# Nanobody variants against a Streptomyces carrier domain-containing protein

The target is a carrier domain-containing protein from Streptomyces, possibly a single domain of it: MEYLGATVEELRELPPHEFRKAVEALVAQEFRTALYMTEDEELPLDVGFFDLGLTSLRLSDIKQVLETRLQQEIDIAVLFRRPTVGQLIDYLSGE

Starting nanobody, numbered sequentially along the chain: EVQLVESGGGLVQAGGSLRLSCVASGIDLGEELMAWYRQPPGNERDWVATIDGDDTRYADSVKGRFTVSRDNAKNTLYLQMNSLEPEDTATYYCWDVDKEIWGQGTLVTVSS

The predicted pose of the binder on its target:
């Protein structure tokens, strides 16, 4: 939860396993927001983005927010080749 | 220089079928990540289907009715559309996701 307010500089100072936790928190926050989920609803990590009910516009918005927060370009093809939240976390965490 | 050109659109009655083609030039489709999108009149462009090598994925609204395929010898991507409904009325676009290149679109009108 504290990671959600951190700057990219603060995130880059984290040990690798804490960086992954930060990426998980940031990605989950954006998907929950886009899907109108409460914090006590379970976010599916294995379901394709469009099967979760996201539009292409919403997915593009999430991509832009994550690129800004992580200062990291996300190739659009990645979202189609690895179309689940779990896969996106793995990609952004360097796995 | 690189172009994607869709064709095969037209007017069809509900329950009918159409096959759309997307011919590529200036690139080889090969195993490129390709997609079909559609834009209904007055609405946002919506994802329809994706093909990545032999792996295909479809929007829930078209599963079981539409089939994406490609013929590498003809450098052509296809969308077979069966059991068409008026809600399928849209301009259909092919998209090379890897190169970020769109076709010009082909209009499909499904009448009731």
């Amino acid at each position: 939860m504290e990671y959600l307010g951190a700057t990219v500089e603060e995130l880059r100072e984290l040990p690798p396993h804490e960086f992954r936790k930060a990426v998980e928190a940031l990605v989950a926050q954006e998907f929950r927001t886009a899907l109108y989920m409460t914090e006590d609803e379970e976010l599916p990590l294995d379901v394709g983005f469009f099967d979760l009910g996201l539009t292409s516009l919403r997915l593009s918005d999430i991509k832009q927010v994550l690129e800004t927060r992580l200062q990291q370009e996300i190739d659009i093809a990645v979202l189609f080749r690895r179309p689940t939240v779990g896969q996106l976390i793995d990609y952004l965490s360097g796995e | 220089e690189v172009q994607l050109v869709e064709s095969g659109g037209g007017l069809v009655q509900a329950g009918g079928s159409l096959r759309l083609s997307c011919v590529a030039s200036g690139i080889d489709l090969g195993e490129e990540l390709m997609a079909w999108y559609r834009q209904p009149p007055g609405n946002e462009r919506d994802w329809v289907a994706t093909i990545d090598g032999d792996d295909t994925r479809y929007a829930d609204s078209v599963k079981g009715r539409f089939t994406v395929s490609r013929d590498n010898a003809k450098n052509t991507l296809y969308l077979q559309m069966n059991s068409l409904e008026p809600e399928d009325t849209a301009t259909y676009y092919c998209w090379d996701v890897d190169k970020e290149i769109w076709g010009q679109g082909t209009l499909v009108t499904v009448s009731s």

Every structure and every effect on binding described here comes from computation rather than measurement.

## Variant 1: L33F+R57K+D98E

L33F+R57K+D98E underperforms the starting design in silico, so the start remains the current lead. There, binder Leu33 in CDR1 rests against target Ala77, Phe80 and Arg81. Binder Arg57 in CDR2 meets target Pro83, and binder Asp98 in CDR3 forms a salt bridge with target Arg81. The variant cannot be placed reliably, so contacts do not reveal which replacement hurts.

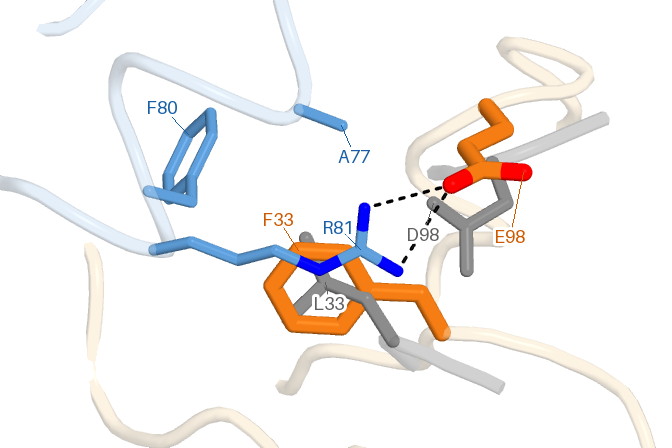
L33F and D98E beside target Ala77, Phe80 and Arg81, with old side chains gray, new ones orange and target residues blue. In every panel, a dashed line is a polar contact in that particular model; the text counts only contacts that most of the models share.

## Variant 2: V97I+D98E

V97I+D98E gives a predicted gain and becomes the current lead. In CDR3, binder Val97 contacts target Ala77, whereas the larger Ile97 reaches target Ile76 and Phe80, both good hydrophobic partners. Binder Glu98, one methylene longer than aspartate, keeps the salt bridge to target Arg81 and also leans on Ala77. The two plausibly cover this helix more fully, though neither is tested alone.

Elsewhere, binder Asp52 and Trp95 gain packing against target Arg81 and Ile76, respectively, and binder Asp60 gains a backbone hydrogen bond to target Asp51. Binder Glu44 loses its contact with target Leu57, and binder Lys63 its salt bridge with target Asp51.

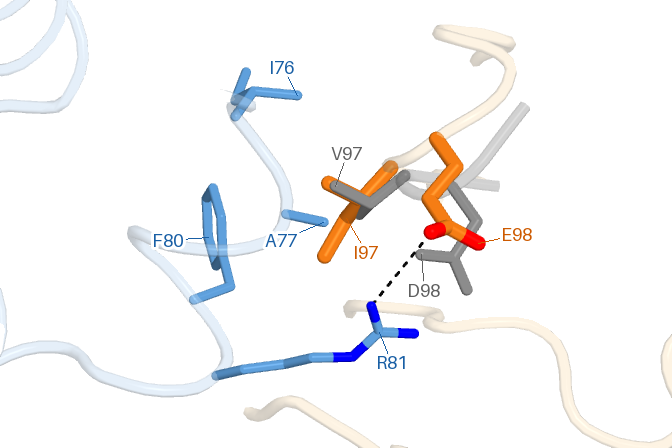
V97I and D98E with target Ile76, Ala77, Phe80 and Arg81.

## Variant 3: E31L+A59H+E100Q

With E31L+A59H+E100Q, predicted binding is stronger, and all three replacements carry forward. In CDR2, binder Ala59 only grazes target Asp51, while His59 lies against target Phe50 and hydrogen-bonds to its backbone. Histidine suits such a site because it combines a flat ring with polar nitrogens.

Binder position 31 in CDR1 makes no lasting contact before or after. Binder Gln100 in CDR3 now brushes target Ile76, and binder Glu44 regains target Leu57. His59 looks the likeliest contributor, but it is not isolated.

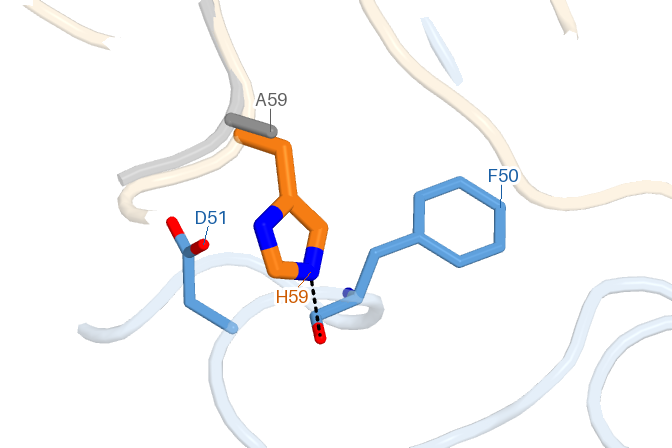
A59H with target Phe50 and Asp51.

## Variant 4: L33S+T50A+Q100I

L33S+T50A+Q100I brings a large predicted loss, with no dependable model of the complex. In the current lead, binder Leu33 sits against target Ala77 and Arg81, while binder Thr50 and Gln100 only skim target Phe80 and Ile76, respectively. A small, polar serine probably gives up the packing that leucine supplies, although the other replacements may contribute.

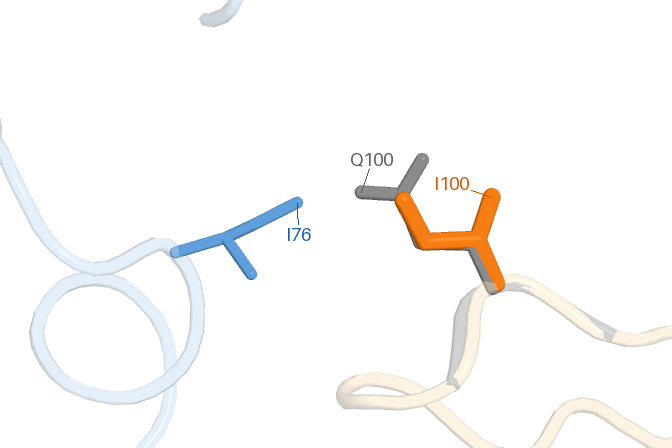
Q100I near target Ile76, with the variant overlaid on the earlier pose.

## Variant 5: W95M+I97L

W95M+I97L is predicted to bind far worse than the current lead. Binder Trp95 and Ile97 both press against target Ile76 and Phe80, and the variant's own placement is uncertain. Since both new residues are hydrophobic, shape seems to matter here: methionine lacks the broad indole ring, and leucine branches differently from isoleucine.

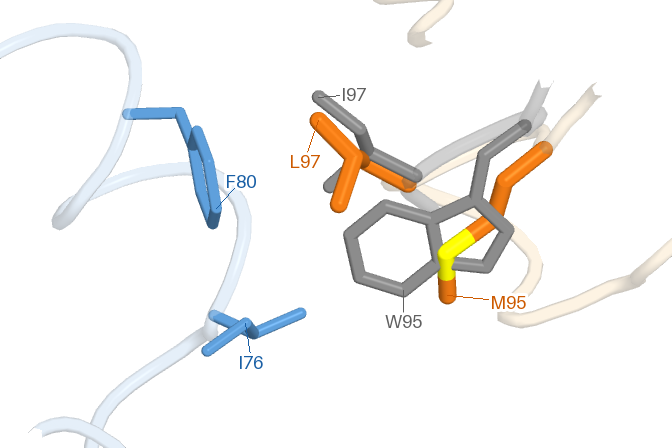
W95M and I97L with target Ile76 and Phe80.

## Variant 6: D52H+R57E

D52H+R57E is computed to be highly unfavorable. In the current lead, binder Asp52 pairs with the charge of target Arg81, while binder Arg57 hydrogen-bonds to that residue's backbone and contacts target Pro83. No trustworthy arrangement emerges for the variant. Histidine lacks the negative charge and glutamate's carboxylate cannot donate the hydrogen bond, so both links are probably lost.

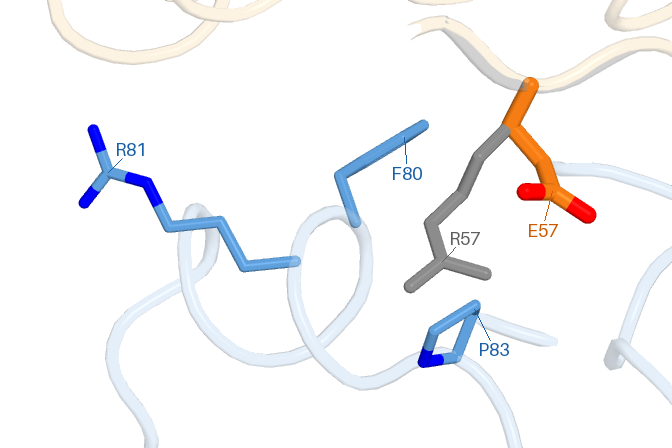
R57E overlaid on the earlier pose, near target Phe80, Arg81 and Pro83.

## Variant 7: I97M+E98I

For I97M+E98I, predicted binding is much weaker, and the binding geometry is unresolved. Isoleucine cannot reproduce the salt bridge between binder Glu98 and target Arg81. Removing the acid should ease repulsion from nearby target Asp75, but any such relief appears insufficient. Flexible methionine may also fit target Ile76 and Phe80 less snugly.

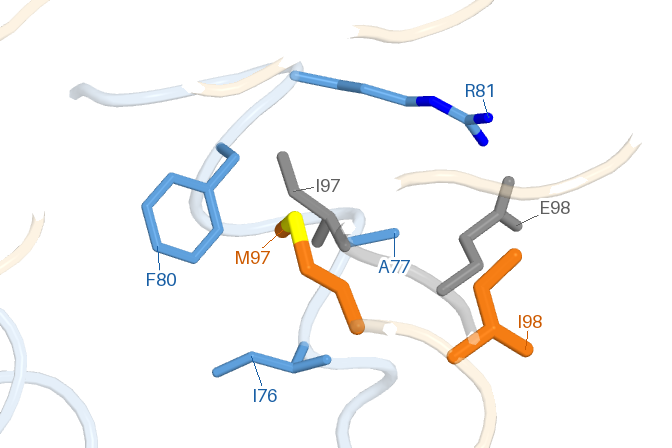
I97M and E98I with target Ile76, Ala77, Phe80 and Arg81.

## Variant 8: H59W+I97F

H59W+I97F underperforms the current lead by a wide margin in silico. Both replacements enlarge side chains already in contact: binder His59 with target Phe50, and binder Ile97 with target Ile76 and Phe80. Crowding is a reasonable guess, but there is no reliable structure to check it against.

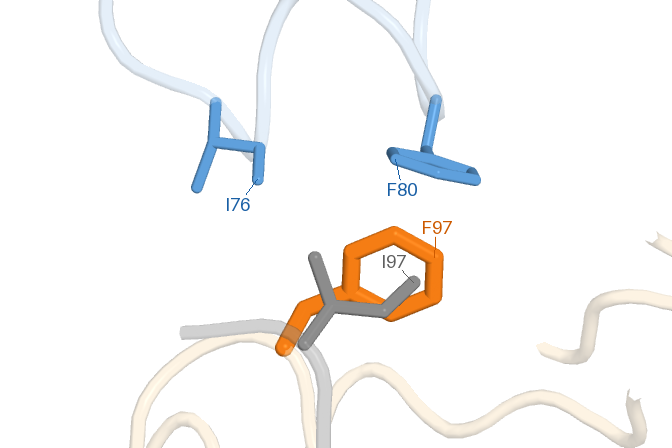
I97F superposed on the earlier pose, beside target Ile76 and Phe80.

## Variant 9: L33Y+H59R

L33Y+H59R produces a steep predicted loss and cannot be positioned with confidence. Tyrosine may be too bulky or polar where binder Leu33 meets target Ala77 and Arg81. Arginine can donate hydrogen bonds, but its long chain may not match the compact fit of binder His59 at target Phe50.

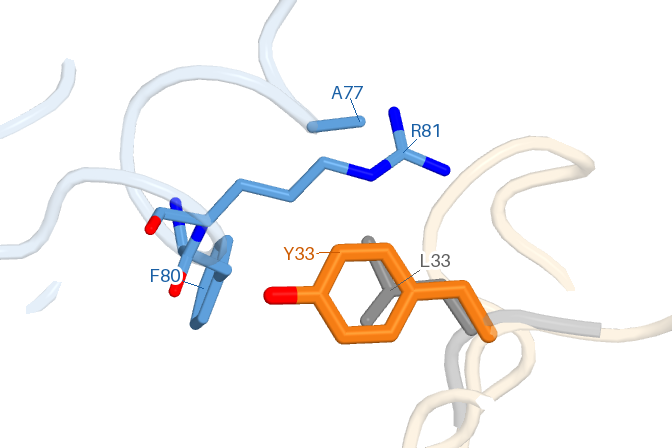
L33Y with target Ala77, Phe80 and Arg81.

## Variant 10: H59A+Q100E

H59A+Q100E, which restores two starting residues, is predicted to bind much worse. Binder Ala59 loses both the packing and the backbone hydrogen bond at target Phe50, leaving a glancing contact with target Asp51. Binder Glu100 loses the faint contact with target Ile76. Binder Leu31 is still present, so it cannot sustain the earlier gain alone. The contacts point to His59, although the charge at position 100 could also matter.

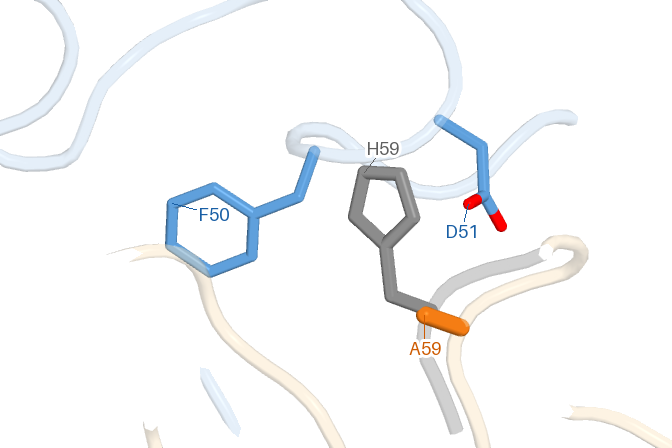
H59A with target Phe50 and Asp51.

## Variant 11: D52T+I97E

The pair D52T+I97E is computed to be strongly unfavorable and yields no credible complex. Threonine removes the charge that binder Asp52 offers target Arg81. Glutamate at binder position 97 would put an acid against hydrophobic target Ile76 and Phe80, where shedding water is costly. Either could explain the result.

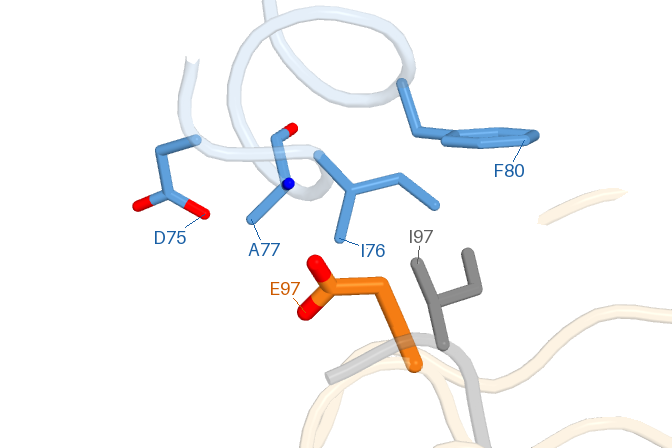
I97E overlaid on the earlier pose, with target Asp75, Ile76, Ala77 and Phe80.

## Variant 12: W95V+I97Y

With W95V+I97Y, predicted binding is far weaker, and the new contacts cannot be assigned. Valine removes most of the surface that binder Trp95 presents to target Ile76 and Phe80. Adding a ring at binder position 97 apparently does not compensate, and it may itself fit poorly.

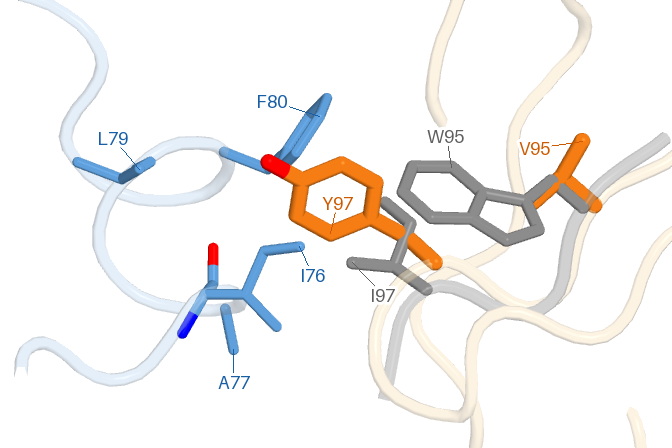
W95V and I97Y laid over the earlier pose, with target Ile76, Ala77, Leu79 and Phe80.

## Variant 13: L33H+E98D

L33H+E98D falls far short of the current lead in silico and has no well-defined placement. Binder Leu33 and Glu98 both contact target Ala77 and Arg81. Histidine makes the first position more polar, and aspartate shortens the second. Aspartate does form the salt bridge in the starting design, so lost packing is a plausible cause.

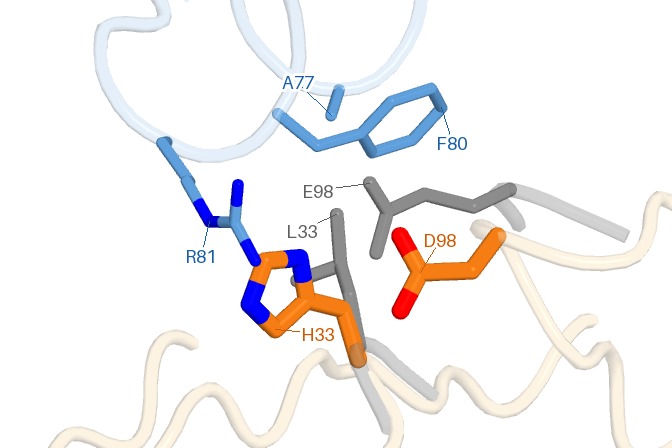
L33H and E98D superposed on the earlier pose, with target Ala77, Phe80 and Arg81.

## Variant 14: L33F+Y58D+E98L

L33F+Y58D+E98L gives a large predicted loss. Binder Phe33 contacts target Ala77, Phe80 and Arg81, so a ring can be accommodated there. Binder Leu98 retains target Ala77 but loses the salt bridge to Arg81. Binder position 58 stays at the fringe of target Asp51, now with a like charge.

Binder Thr50 gains packing against target Phe80, but binder Arg57 loses its hydrogen bond to the target Arg81 backbone, and binder Ile97 loses target Ile76. Extra hydrophobic contact seems not to repay the lost polar interactions.

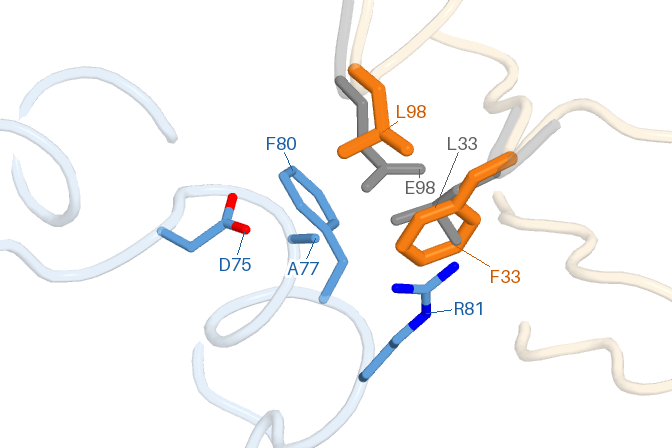
L33F and E98L with target Asp75, Ala77, Phe80 and Arg81.

## Variant 15: D52E+Y58K

D52E+Y58K outperforms the current lead in silico and takes its place. The contacts do not explain why. Binder Glu52 keeps aspartate's packing and salt bridge with target Arg81, and binder Lys58, like tyrosine, only grazes target Asp51. The longer acid might pair more comfortably, or lysine might be attracted to that target aspartate from a distance.

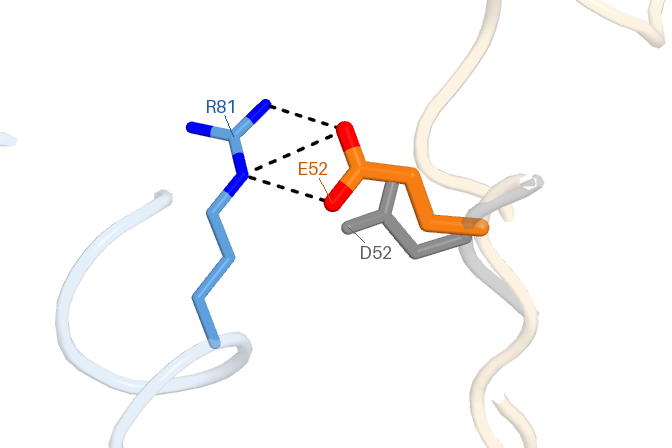
D52E with target Arg81.

## Variant 16: T50V+R57W

T50V+R57W is predicted to bind far worse than the new lead, and its orientation is uncertain. Valine is close in size to binder Thr50, which lightly touches target Phe80. Tryptophan is the more drastic replacement and may disrupt the hold of binder Arg57 on target Pro83 and the Arg81 backbone.

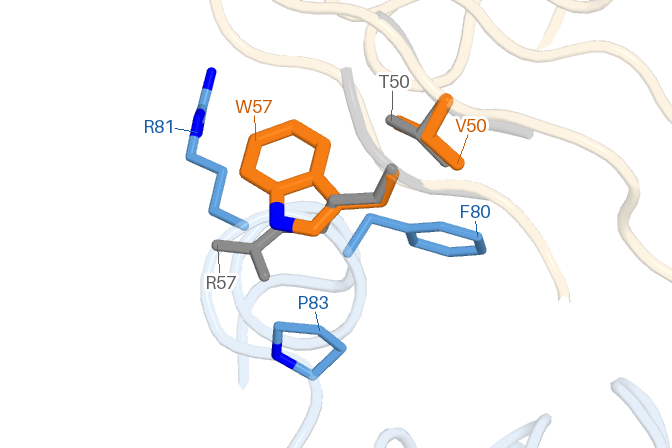
T50V and R57W overlaid on the earlier pose, with target Phe80, Arg81 and Pro83.

## Variant 17: R57K+H59Y+E98V

R57K+H59Y+E98V is computed to be very unfavorable. It alters three polar links at once: the hydrogen bonds from binder Arg57 and His59 to the target backbone, and the salt bridge from binder Glu98 to target Arg81. Valine cannot make that bridge, while the fate of the other two is unclear without a dependable structure.

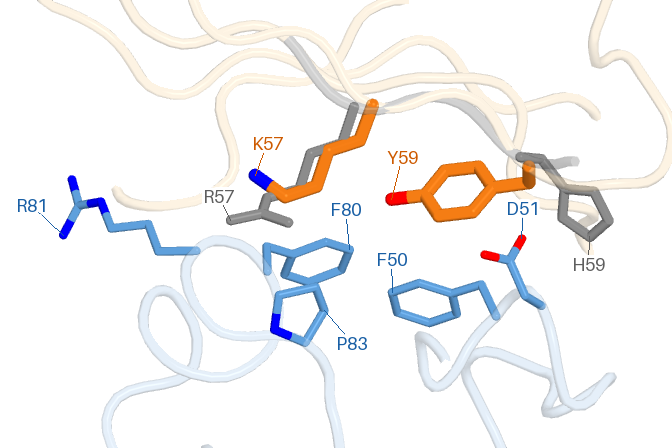
R57K and H59Y with target Phe50, Asp51, Phe80, Arg81 and Pro83.

## Variant 18: T50H+I97L

After T50H+I97L, predicted binding is much weaker, and no convincing complex emerges. In the current lead, binder Ile97 rests on target Phe80 and binder Thr50 just reaches it. Histidine might crowd that ring. Leucine at position 97 also appears in variant 5, which suggests that branching matters, though it is never tested alone.

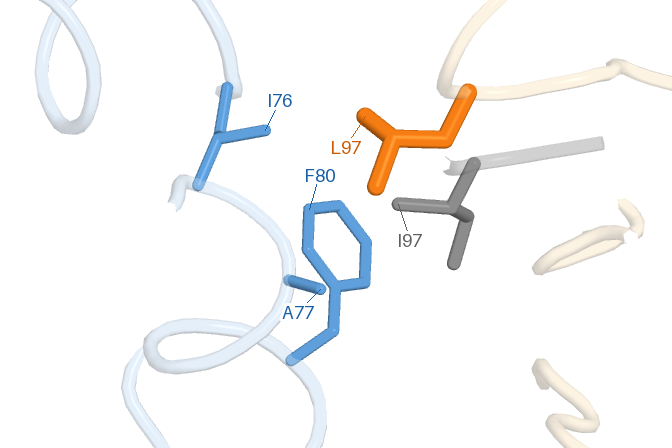
I97L with target Ile76, Ala77 and Phe80.

## The final design and what the target wants

Variant 15 is the best overall, carrying E31L+D52E+Y58K+A59H+V97I+D98E+E100Q. It is predicted to bind far better than the start, and its modelled interface is of moderate confidence.

Final sequence: EVQLVESGGGLVQAGGSLRLSCVASGIDLGLELMAWYRQPPGNERDWVATIEGDDTRKHDSVKGRFTVSRDNAKNTLYLQMNSLEPEDTATYYCWDIEKQIWGQGTLVTVSS

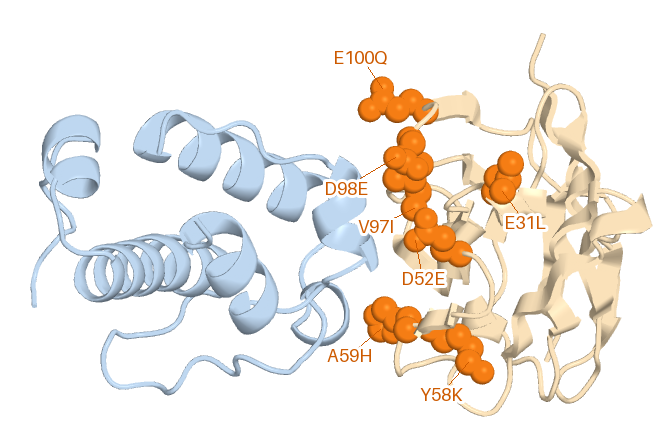
The whole final complex, with the target pale blue, the binder pale orange and side chains that differ from the start as orange spheres.

The predictions favor a closely fitted hydrophobic surface around target Ile76, Ala77 and Phe80, supplied by binder Leu33, Trp95 and Ile97. Binder framework residues Tyr37 and Trp47, which are never varied, also meet target Phe80. The tyrosine hydrogen-bonds to target Ser56, and the tryptophan reaches target Phe50.

They also favor surrounding target Arg81, with glutamates at binder positions 52 and 98 for its charge and binder Arg57 for its backbone. At target Phe50, the preferred partner is a compact ring that can hydrogen-bond, as binder His59 does.

The predictions argue against removing either acid, shrinking binder Trp95, making position 33 polar, putting a charge or aromatic ring at position 97, or replacing binder Arg57 or His59. Because every variant combines replacements, these preferences for individual positions remain inferences.